# Mutating an antibody Fv against an Arcobacteraceae cofactor biosynthesis domain

An aspartate stood out on one helix of the target, ringed by tyrosines from both chains of the starting antibody. The target was a dinitrogenase iron-molybdenum cofactor biosynthesis domain-containing protein from Arcobacteraceae. All structures and binding outcomes here were predicted by computer from a modelled interface, and none was measured.

Target sequence: MLRVVFPTNQKMSYLSVLESNFEESEYLTVLDLNGQNISDVQIIKNPHPNSAFEIVNECKQERFGVLILPENEELPLSELKKSGVSVFLTDSKKTVLDTYSDFINDKLHKLS

Starting Fv: VH: EVQLQESGPSLVKPSQTLSLTCSVTGDSIGLLMNSWIRKFPGNKLEYMGYIFLNGETFYHPSLKSRISITRDTSKNQYYLQLNSVTTEDTATYYCASYLLYVWGAGTTVTVSS VL: DIVLTQSPATLSVTPGDSVSLSCRASQSVREVLHWYQQKSHESPRLLIKYADDLESGIPSRFSGSGSGTDFTLSINSVETEDFGMYFCQQSNSELFTFGGGTKLEIK

Co-folded model of the target and the binder:
Amino acid sequence: MLRVVFPTNQKMSYLSVLESNFEESEYLTVLDLNGQNISDVQIIKNPHPNSAFEIVNECKQERFGVLILPENEELPLSELKKSGVSVFLTDSKKTVLDTYSDFINDKLHKLS
Amino acid sequence: EVQLQESGPSLVKPSQTLSLTCSVTGDSIGLLMNSWIRKFPGNKLEYMGYIFLNGETFYHPSLKSRISITRDTSKNQYYLQLNSVTTEDTATYYCASYLLYVWGAGTTVTVSS
Amino acid sequence: DIVLTQSPATLSVTPGDSVSLSCRASQSVREVLHWYQQKSHESPRLLIKYADDLESGIPSRFSGSGSGTDFTLSINSVETEDFGMYFCQQSNSELFTFGGGTKLEIK
């Protein structure tokens, strides 16, 4: 199961529009994927981790596999990659659902 | 590609329940969300509500006491029930998927004695 | 509810004219506003999503602009197949709302 995470301020599930980055988002909208299918969606209050260690630890605890955001922010990309977490940029602030559509169609820019 | 088709009665008597079915075919993203919209005589569109694949629903506040949107994921079908209809519920009813980007052909329902 | 007000209600034009259709929101919808065309006896057809993102398969004579509360759909050099109803719709809130429509007609 792959967990895909979006920075959001709205609690509208698939309809929430992405915020610029995780630092500015009040919530995390999380899609649980089973193969090519979404099996669940969750809204989690953003704990706003303050360090690279805390960011990586939250991803491990929550089993986050993919982070998607419109604007690059200072994320610990090397540590995330070592923990099996991929980070993607989207080119605009759309809904979670539209951004997910871009993700499965390989339209997003992967940071490596 | 996503395709949607509405089905159900074209005539319903006042105080009865209007029941419509939306059959969906196509890729999996088109199955994440199903919406119901109606167009009244005079071309006014009203969003009625949605259901997500996980079963969560949202309903228009003015309809909340008498609307139900449900699904059968094994059939890729979505259902609209509207209880206690009046002549003011006469409209063309559409189902739509994926943020309203794809709409069914619509079905006209008349509420009349 | 977020109210979308479209103007004009009816726009009579000759093929080849360029036109602009207005949609105003009662409060900000950011860029989360979409445009649809509906011809007689057809279902709505998506033209533009997120104010200015032209949907695949829609002719380039259609364009959109705006953000916040003030949005415009432009048709450069109207063709005979463009006559019909045009609706704006917002999905910035869970209660999606539609504008009252603009009828584009030949004259």
């Amino acid at each position: 199961m792959l967990r895909v995470v979006f920075p959001t301020n709205q609690k509208m599930s698939y309809l929430s529009v992405l915020e610029s980055n995780f630092e500015e988002s009040e919530y995390l909208t999380v899609l649980d994927l089973n193969g090519q299918n979404i099996s669940d969606v969750q809204i989690i209050k953003n704990p706003h981790p303050n360090s690279a260690f805390e960011i990586v630890n939250e991803c491990k605890q929550e089993r986050f596999g993919v982070l998607i955001l419109p604007e690059n922010e200072e994320l610990p990309l090397s540590e995330l990659k070592k923990s099996g977490v991929s980070v993607f940029l989207t080119d605009s602030k759309k809904t979670v659902l539209d951004t997910y559509s871009d993700f499965i169609n390989d339209k997003l820019h992967k940071l490596s | 590609e996503v395709q949607l088709q509405e089905s159900g009665p074209s005539l319903v008597k006042p105080s009865q329940t209007l029941s419509l079915t939306c059959s969906v075919t196509g890729d999996s993203i088109g199955l994440l969300m199903n919406s119901w919209i109606r167009k009244f005589p005079g071309n006014k569109l009203e969003y009625m509500g949605y259901i997500f694949l996980n079963g969560e629903t949202f309903y228009h506040p003015s309809l909340k006491s008498r609307i139900s949107i449900t699904r059968d994921t094994s059939k890729n079908q979505y259902y609209l029930q509207l209880n206690s209809v009046t002549t003011e519920d006469t409209a063309t009813y559409y189902c739509a998927s994926y943020l309203l980007y794809v709409w069914g052909a619509g079905t006209t329902v008349t509420v009349s004695s | 509810d977020i109210v979308l007000t479209q103007s004009p209600a009816t726009l009579s034009v000759t093929p080849g004219d360029s036109v602009s259709l207005s949609c105003r929101a009662s409060q900000s919808v950011r860029e989360v506003l979409h445009w649809y065309q509906q011809k007689s006896h057809e279902s709505p057809r998506l033209l533009i999503k997120y104010a200015d993102d032209l949907e695949s398969g829609i002719p380039s004579r259609f364009s959109g602009s705006g953000s916040g509360t003030d949005f415009t759909l432009s048709i450069n050099s109207v063709e005979t197949e463009d006559f019909g109803m045009y609706f704006c719709q917002q999905s910035n809130s869970e209660l999606f709302t539609f504008g009252g429509g603009t009828k584009l007609e030949i004259k």

Numbering runs sequentially along each chain and follows no antibody scheme. Binder residues are marked VH or VL, and all others belong to the target. Each variant was compared with the parent, the best design up to that point.

The helical aspartate, Asp98, formed hydrogen bonds with VH Tyr98, VH Tyr101 and VL Tyr50. Elsewhere, the loop carrying Met12, Tyr14 and Leu15 lay against both chains, and Glu19 made a salt bridge with VL Arg30.

## Glutamine in place of VL Glu94

VL Glu94, in CDR-L3, rested against Met12. Substituting glutamine was predicted to strengthen binding, and this variant became the parent. The glutamine kept the Met12 contact, while VH Ile29 picked up Ile104. A neutral amide probably cost less to desolvate beside a nonpolar methionine than a carboxylate did.

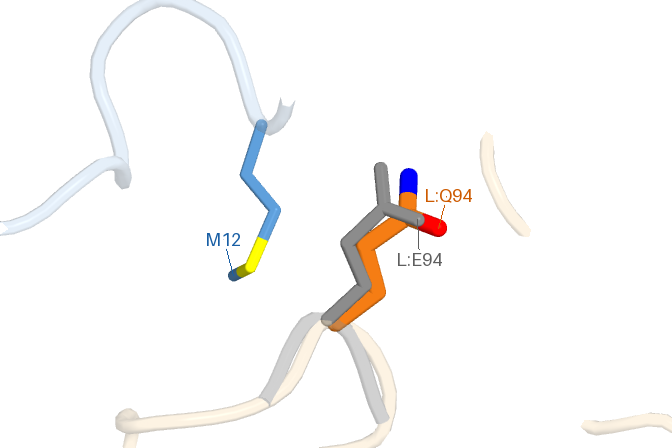
Glutamine in place of VL Glu94 beside Met12, with the old side chain gray, the new one orange and target residues blue. Each close-up shows one of several predicted models, with close polar atoms joined by dashes; some don't hold up in repeat predictions, and the text doesn't count them.

## Serine in place of VL Asp53

In CDR-L2, VL Asp53 only grazed Lys93 and Lys94. With serine there, predicted affinity was lower, and the parent was kept. The serine found no stable partner. Lys93 lost its salt bridge to VL Asp52 and its packing with VL Tyr50, and VH Leu32 left Tyr100. The cost may have come from these indirect changes, since the aspartate itself had touched so little.

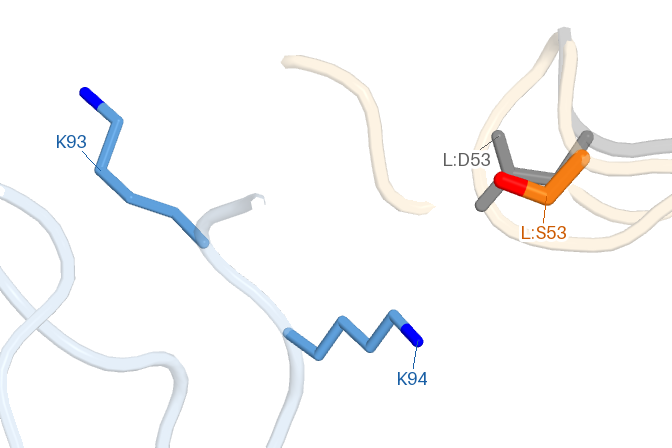
Serine in place of VL Asp53, shown with Lys93 and Lys94.

## Lysine in place of VL Tyr50

VL Tyr50, also in CDR-L2, lay against Lys93, Lys94 and Asp98. It hydrogen-bonded to Asp98 and to both the side chain and backbone of Thr95. Lysine was computed to be strongly unfavorable and was discarded. No reliable bound arrangement emerged, so new contacts could not be assigned. A flexible cation presumably could not replace a rigid ring that combined packing with a well-placed hydroxyl.

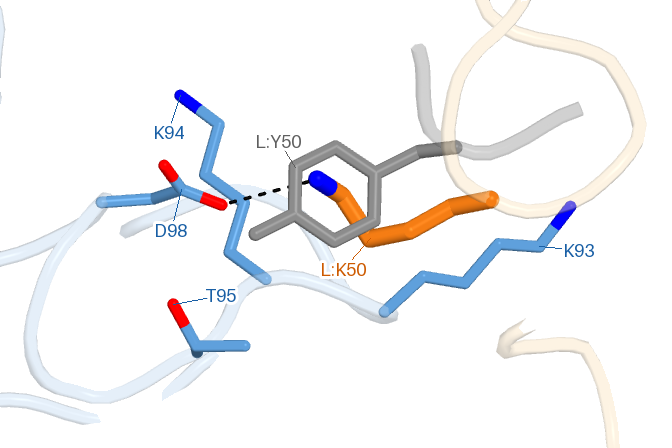
Lysine in place of VL Tyr50, shown with Lys93, Lys94, Thr95 and Asp98.

## Tryptophan in place of VH Phe52

VH Phe52, in CDR-H2, sat against Tyr14 and Leu15. Enlarging it to tryptophan was expected to hurt binding badly, so the parent stood. The indole touched both residues and reached Ser13, but the Fv shifted on the target, giving up packing on Lys93, Tyr100 and Ile104. The larger ring seemed to fit only by displacing the rest of the interface.

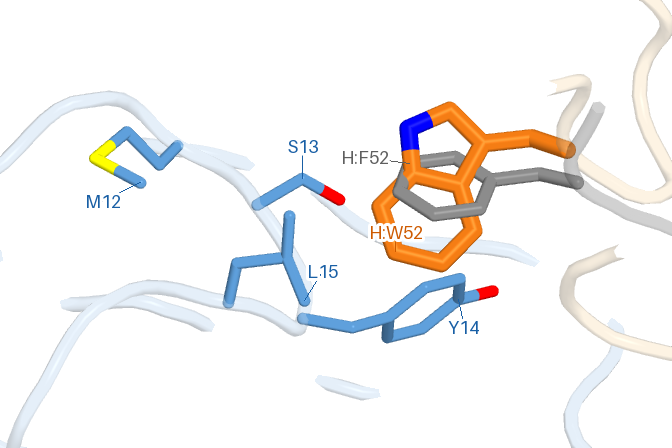
Tryptophan in place of VH Phe52, beside Met12, Ser13, Tyr14 and Leu15.

## Tyrosine in place of VL Glu31

VL Glu31 of CDR-L1 lay alongside Lys93. A tyrosine here was predicted to weaken binding and was not retained. It still touched Lys93 and added Val17. Although the glutamate had formed no salt bridge, its negative charge near the lysine may have been worth more than the extra packing.

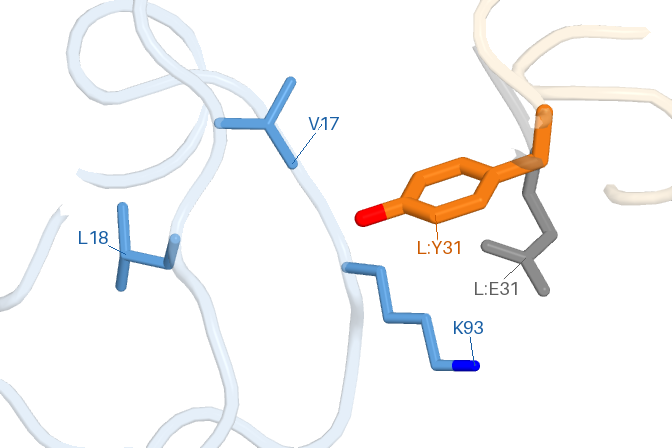
Tyrosine in place of VL Glu31, shown with Val17, Leu18 and Lys93.

## Lysine in place of VH Tyr101

From CDR-H3, VH Tyr101 both packed against Asp98 and hydrogen-bonded to it. Predicted affinity fell with lysine, and the tyrosine stayed. The lysine hardly reached Asp98, and VH Leu99 lost hold of Leu97. An opposite charge was apparently a poor substitute for a hydrogen-bond donor held in position by a ring.

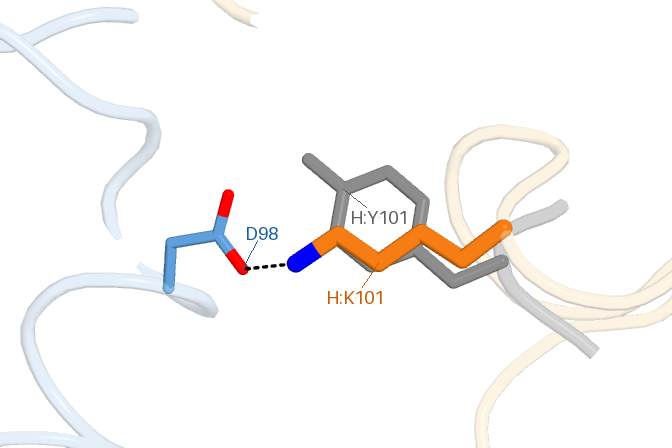
Lysine in place of VH Tyr101, shown with Asp98.

## Leucine in place of VL Phe96

VL Phe96, in CDR-L3, contacted Leu15. Leucine left predicted affinity about the same, and the parent was unchanged. The smaller side chain made no lasting contact, but VH Leu99 took up Leu15 and VH Phe52 reached Ser13. Meanwhile VH Leu32 lost Tyr100, and VH Tyr98 lost its packing on Leu97 and its bond to Asp98. Gains and losses may have roughly cancelled.

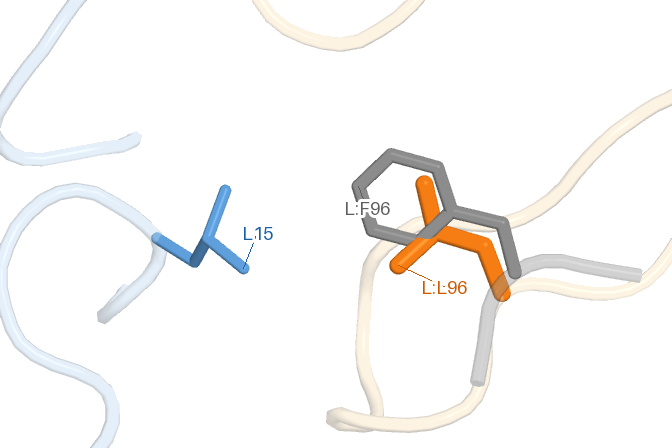
Leucine in place of VL Phe96, shown with Leu15.

## Aspartate in place of VL Tyr50

This variant put an acid at VL Tyr50, whose ring and hydroxyl engaged the stretch from Lys93 to Asp98. The mutation was predicted to weaken binding severely and was dropped. As with lysine, the complex could not be modelled with confidence. That both charges fared so poorly suggested that the loss of the tyrosine's shape and hydrogen bonds was the main cause.

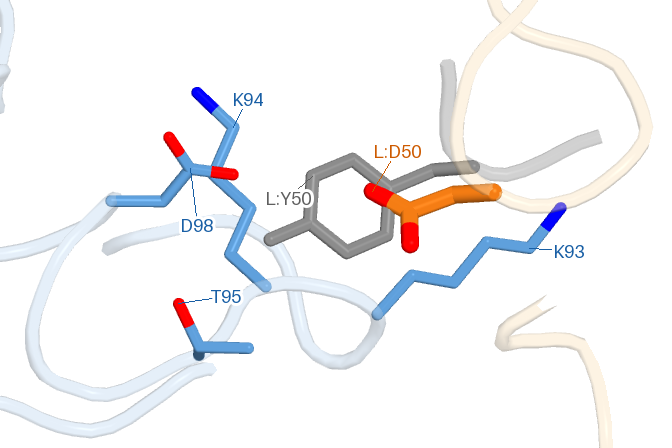
Aspartate in place of VL Tyr50, shown with Lys93, Lys94, Thr95 and Asp98.

## Aspartate in place of VL Val32

VL Val32, in CDR-L1, made a hydrophobic contact with Val17. Aspartate was computed to be highly unfavorable, and the valine remained. The acid merely brushed Gln10 and Val17. VH Leu99 gained Thr95, but VL Tyr50 no longer packed against Asp98. Placing a charge against a nonpolar surface probably carried a desolvation cost and unsettled that nearby tyrosine.

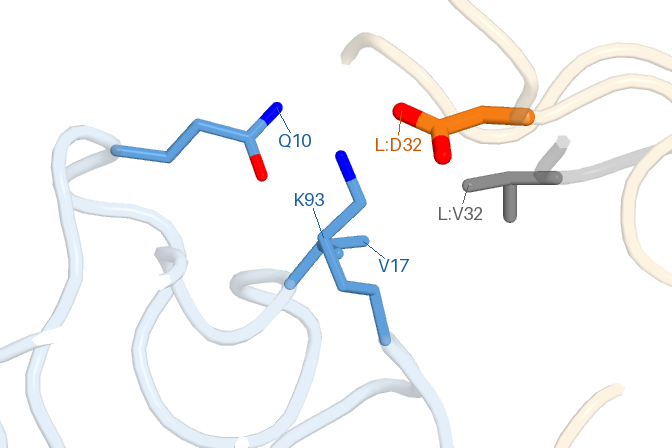
Aspartate in place of VL Val32, shown with Gln10, Val17 and Lys93.

## Leucine in place of VH Phe52

The ring of VH Phe52, lying on Tyr14 and Leu15, was exchanged for leucine. Predicted affinity was higher, and this variant took over as the parent.

Leucine preserved both contacts. VH Leu32 and VH Leu53 now made backbone hydrogen bonds with Tyr14, and VH Leu32 also packed against it. In exchange, VH Ile29 left Ile104, VH Leu32 left Tyr100 and VL Phe96 left Leu15. Together with the tryptophan result, this suggested a tight space where a smaller side chain let the VH loops settle closer to Tyr14.

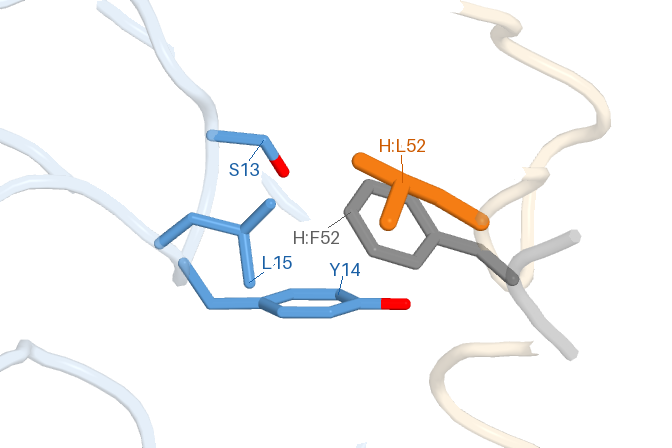
Leucine in place of VH Phe52, beside Ser13, Tyr14 and Leu15.

## Leucine in place of VH Ile29

VH Ile29, in CDR-H1, had no persistent target contact in the new parent. Its isomer leucine was expected neither to help nor to hurt, and was not carried forward. It also stayed clear of the target, which likely explained the lack of effect.

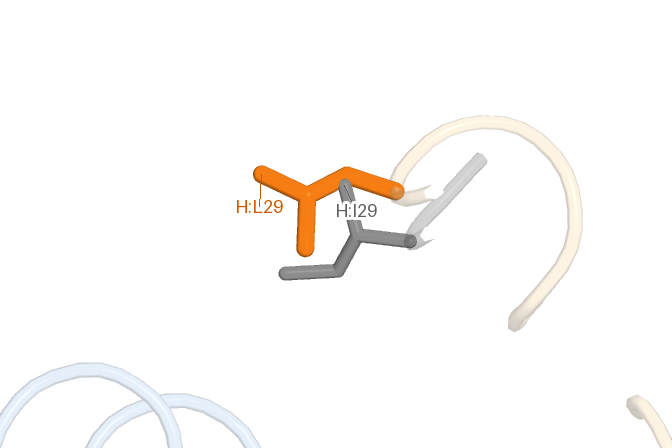
Leucine in place of VH Ile29, with no target residue near enough to draw.

## Isoleucine in place of VH Leu32 and glycine in place of VH Tyr98

VH Leu32 packed on Tyr14 and Ile38 and made a backbone hydrogen bond with Tyr14. VH Tyr98, in CDR-H3, lay on Leu97 and hydrogen-bonded to Asp98 and Ser101. Together, the two mutations were predicted to weaken binding greatly, and both were discarded.

The isoleucine kept the packing but not the backbone bond, and the glycine had no stable contact. VH Leu53 lost its Tyr14 bond and its Ile38 contact, though VL Phe96 regained Leu15. With both the helix and the loop losing partners, the damage could not be assigned to either mutation alone.

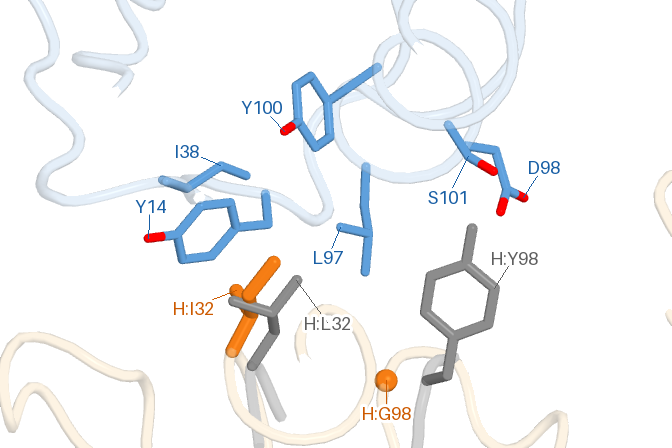
Isoleucine in place of VH Leu32 and glycine in place of VH Tyr98, shown with Tyr14, Ile38, Leu97, Asp98 and Ser101.

## Tryptophan in place of VH Leu53 and tyrosine in place of VL Asn92

VH Leu53, in CDR-H2, touched Ile38 and made a backbone hydrogen bond with Tyr14. VL Asn92, in CDR-L3, made one with Gln10. The pair of mutations was computed to be favorable, and both passed into the next parent.

Both backbone bonds survived. The tryptophan spread along the strand over Ile38, Ser39 and Asp40, and the tyrosine reached Val17. VL Arg30 traded its packing on Val17 for a hydrogen bond to the Leu18 backbone. Broader surface coverage probably helped, though neither mutation was tested alone.

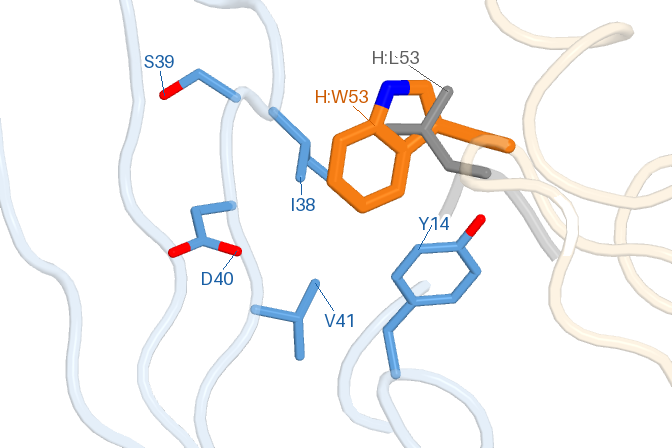
Tryptophan in place of VH Leu53, shown with Tyr14, Ile38, Ser39, Asp40 and Val41.

## Leucine in place of VL Tyr92

The newly added VL Tyr92 lay on Val17 and made the backbone bond with Gln10. Leucine made no appreciable difference to predicted affinity, so the tyrosine was kept. Both interactions persisted, suggesting that neither depended on an aromatic ring or a hydroxyl.

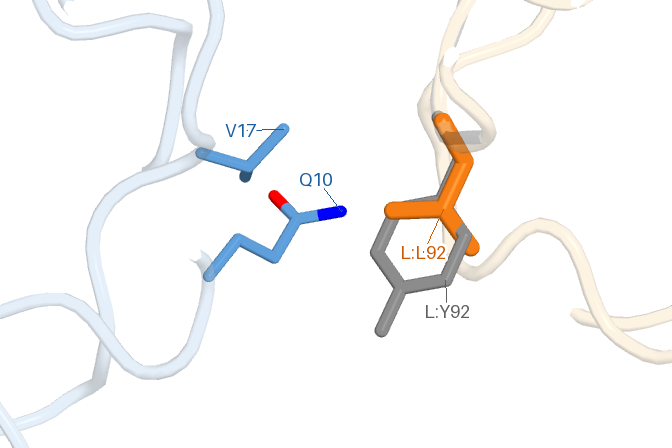
Leucine in place of VL Tyr92, shown with Gln10 and Val17.

## Valine in place of VH Met33

VH Met33, in CDR-H1, reached Leu15. Shortening it to valine was computed to be roughly neutral, and the parent remained. The valine only skimmed Tyr14 and Leu97, while VH Leu99 picked up Leu15 and Thr95. As in the VL Phe96 variant, another side chain appeared able to cover Leu15.

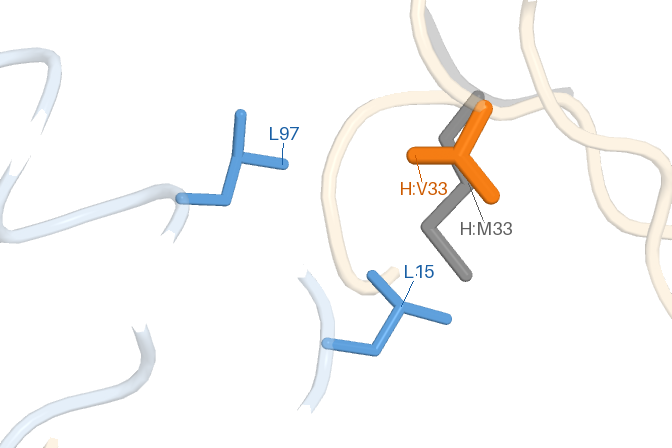
Valine in place of VH Met33, shown with Leu15 and Leu97.

## Aspartate in place of VH Trp53

VH Trp53 covered Ile38, Ser39 and Asp40 while keeping its backbone bond with Tyr14. Aspartate was expected to hurt binding and was not adopted. It touched and hydrogen-bonded to Tyr14, and VH Ile29 met Ser101, but this position's packing on the strand disappeared. That loss was the likely cause, perhaps compounded by an acid near Asp40.

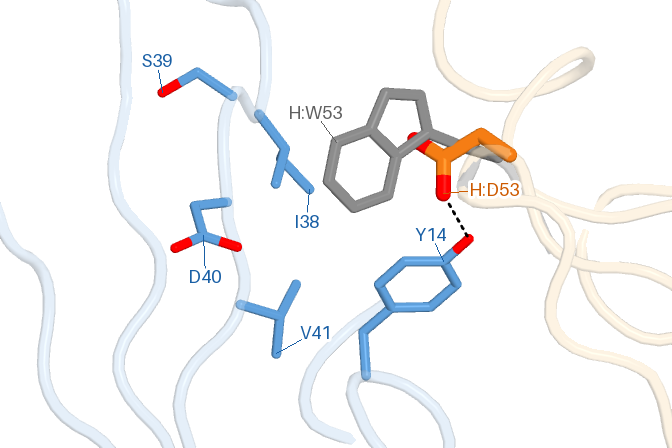
Aspartate in place of VH Trp53, shown with Tyr14, Ile38, Ser39, Asp40 and Val41.

## Glycine in place of VL Asp53

In this parent, VL Asp53 made only glancing contact with Lys94. With glycine, predicted affinity was essentially unchanged, and the aspartate stayed. The glycine had no steady partner, and VH Leu99 gained Thr95. The acid therefore seemed dispensable here. Serine had been tested in a different parent, and the contacts did not fully explain why the two results differed.

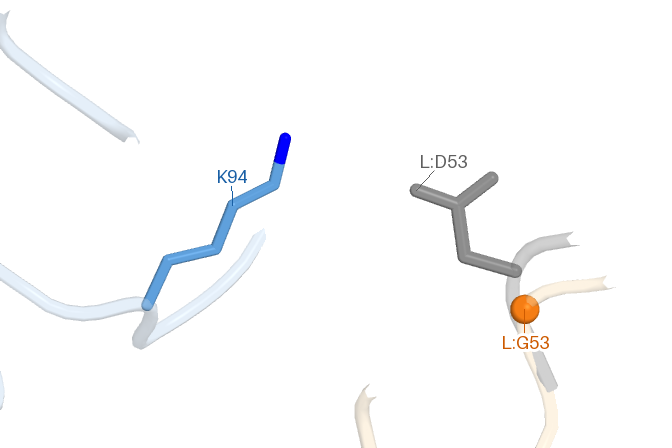
Glycine in place of VL Asp53, shown with Lys94.

## The resulting design

The best design carried leucine in place of VH Phe52, tryptophan in place of VH Leu53, tyrosine in place of VL Asn92 and glutamine in place of VL Glu94. Its predicted affinity was far higher than that of the starting Fv, and its interface was modelled with confidence.

Final Fv: VH: EVQLQESGPSLVKPSQTLSLTCSVTGDSIGLLMNSWIRKFPGNKLEYMGYILWNGETFYHPSLKSRISITRDTSKNQYYLQLNSVTTEDTATYYCASYLLYVWGAGTTVTVSS VL: DIVLTQSPATLSVTPGDSVSLSCRASQSVREVLHWYQQKSHESPRLLIKYADDLESGIPSRFSGSGSGTDFTLSINSVETEDFGMYFCQQSYSQLFTFGGGTKLEIK

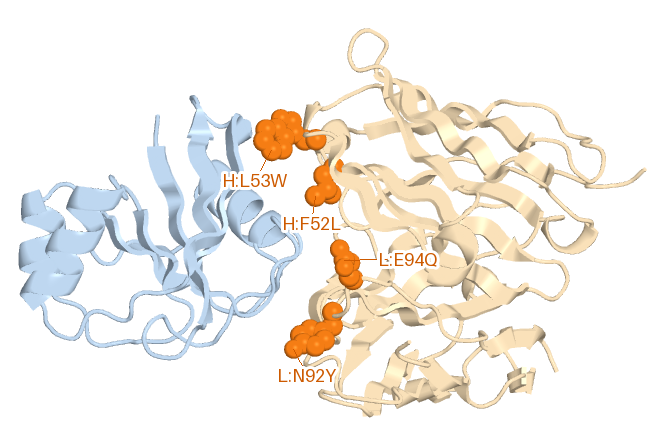
The whole final complex, with the target pale blue, the binder pale orange and side chains that differ from the start as orange spheres.

## What this target wanted from a binder

Around Thr95 and Asp98, the predictions favored tyrosines that could both pack and hydrogen-bond. VL Tyr50 tolerated neither charged replacement, and VH Tyr101 was preferred to lysine. VH Tyr98 also bonded to Asp98, though its contribution was never isolated.

At Tyr14 and Leu15, they favored a compact hydrophobe at VH position 52, with backbone hydrogen bonds to Tyr14 from VH positions 32 and 53. VH position 53 had room for a broad ring across Ile38 to Asp40. Val17 suited nonpolar partners, namely valine at VL position 32 and either tyrosine or leucine at VL position 92. Glutamine was preferred to glutamate beside Met12, and glutamate to tyrosine beside Lys93. VH positions 29 and 33 and VL position 96 tolerated the hydrophobic swaps tried.

The predictions argued against extra bulk at VH position 52, acids facing Val17 or the Ile38 strand, and trading the tyrosines around Asp98 for charged side chains.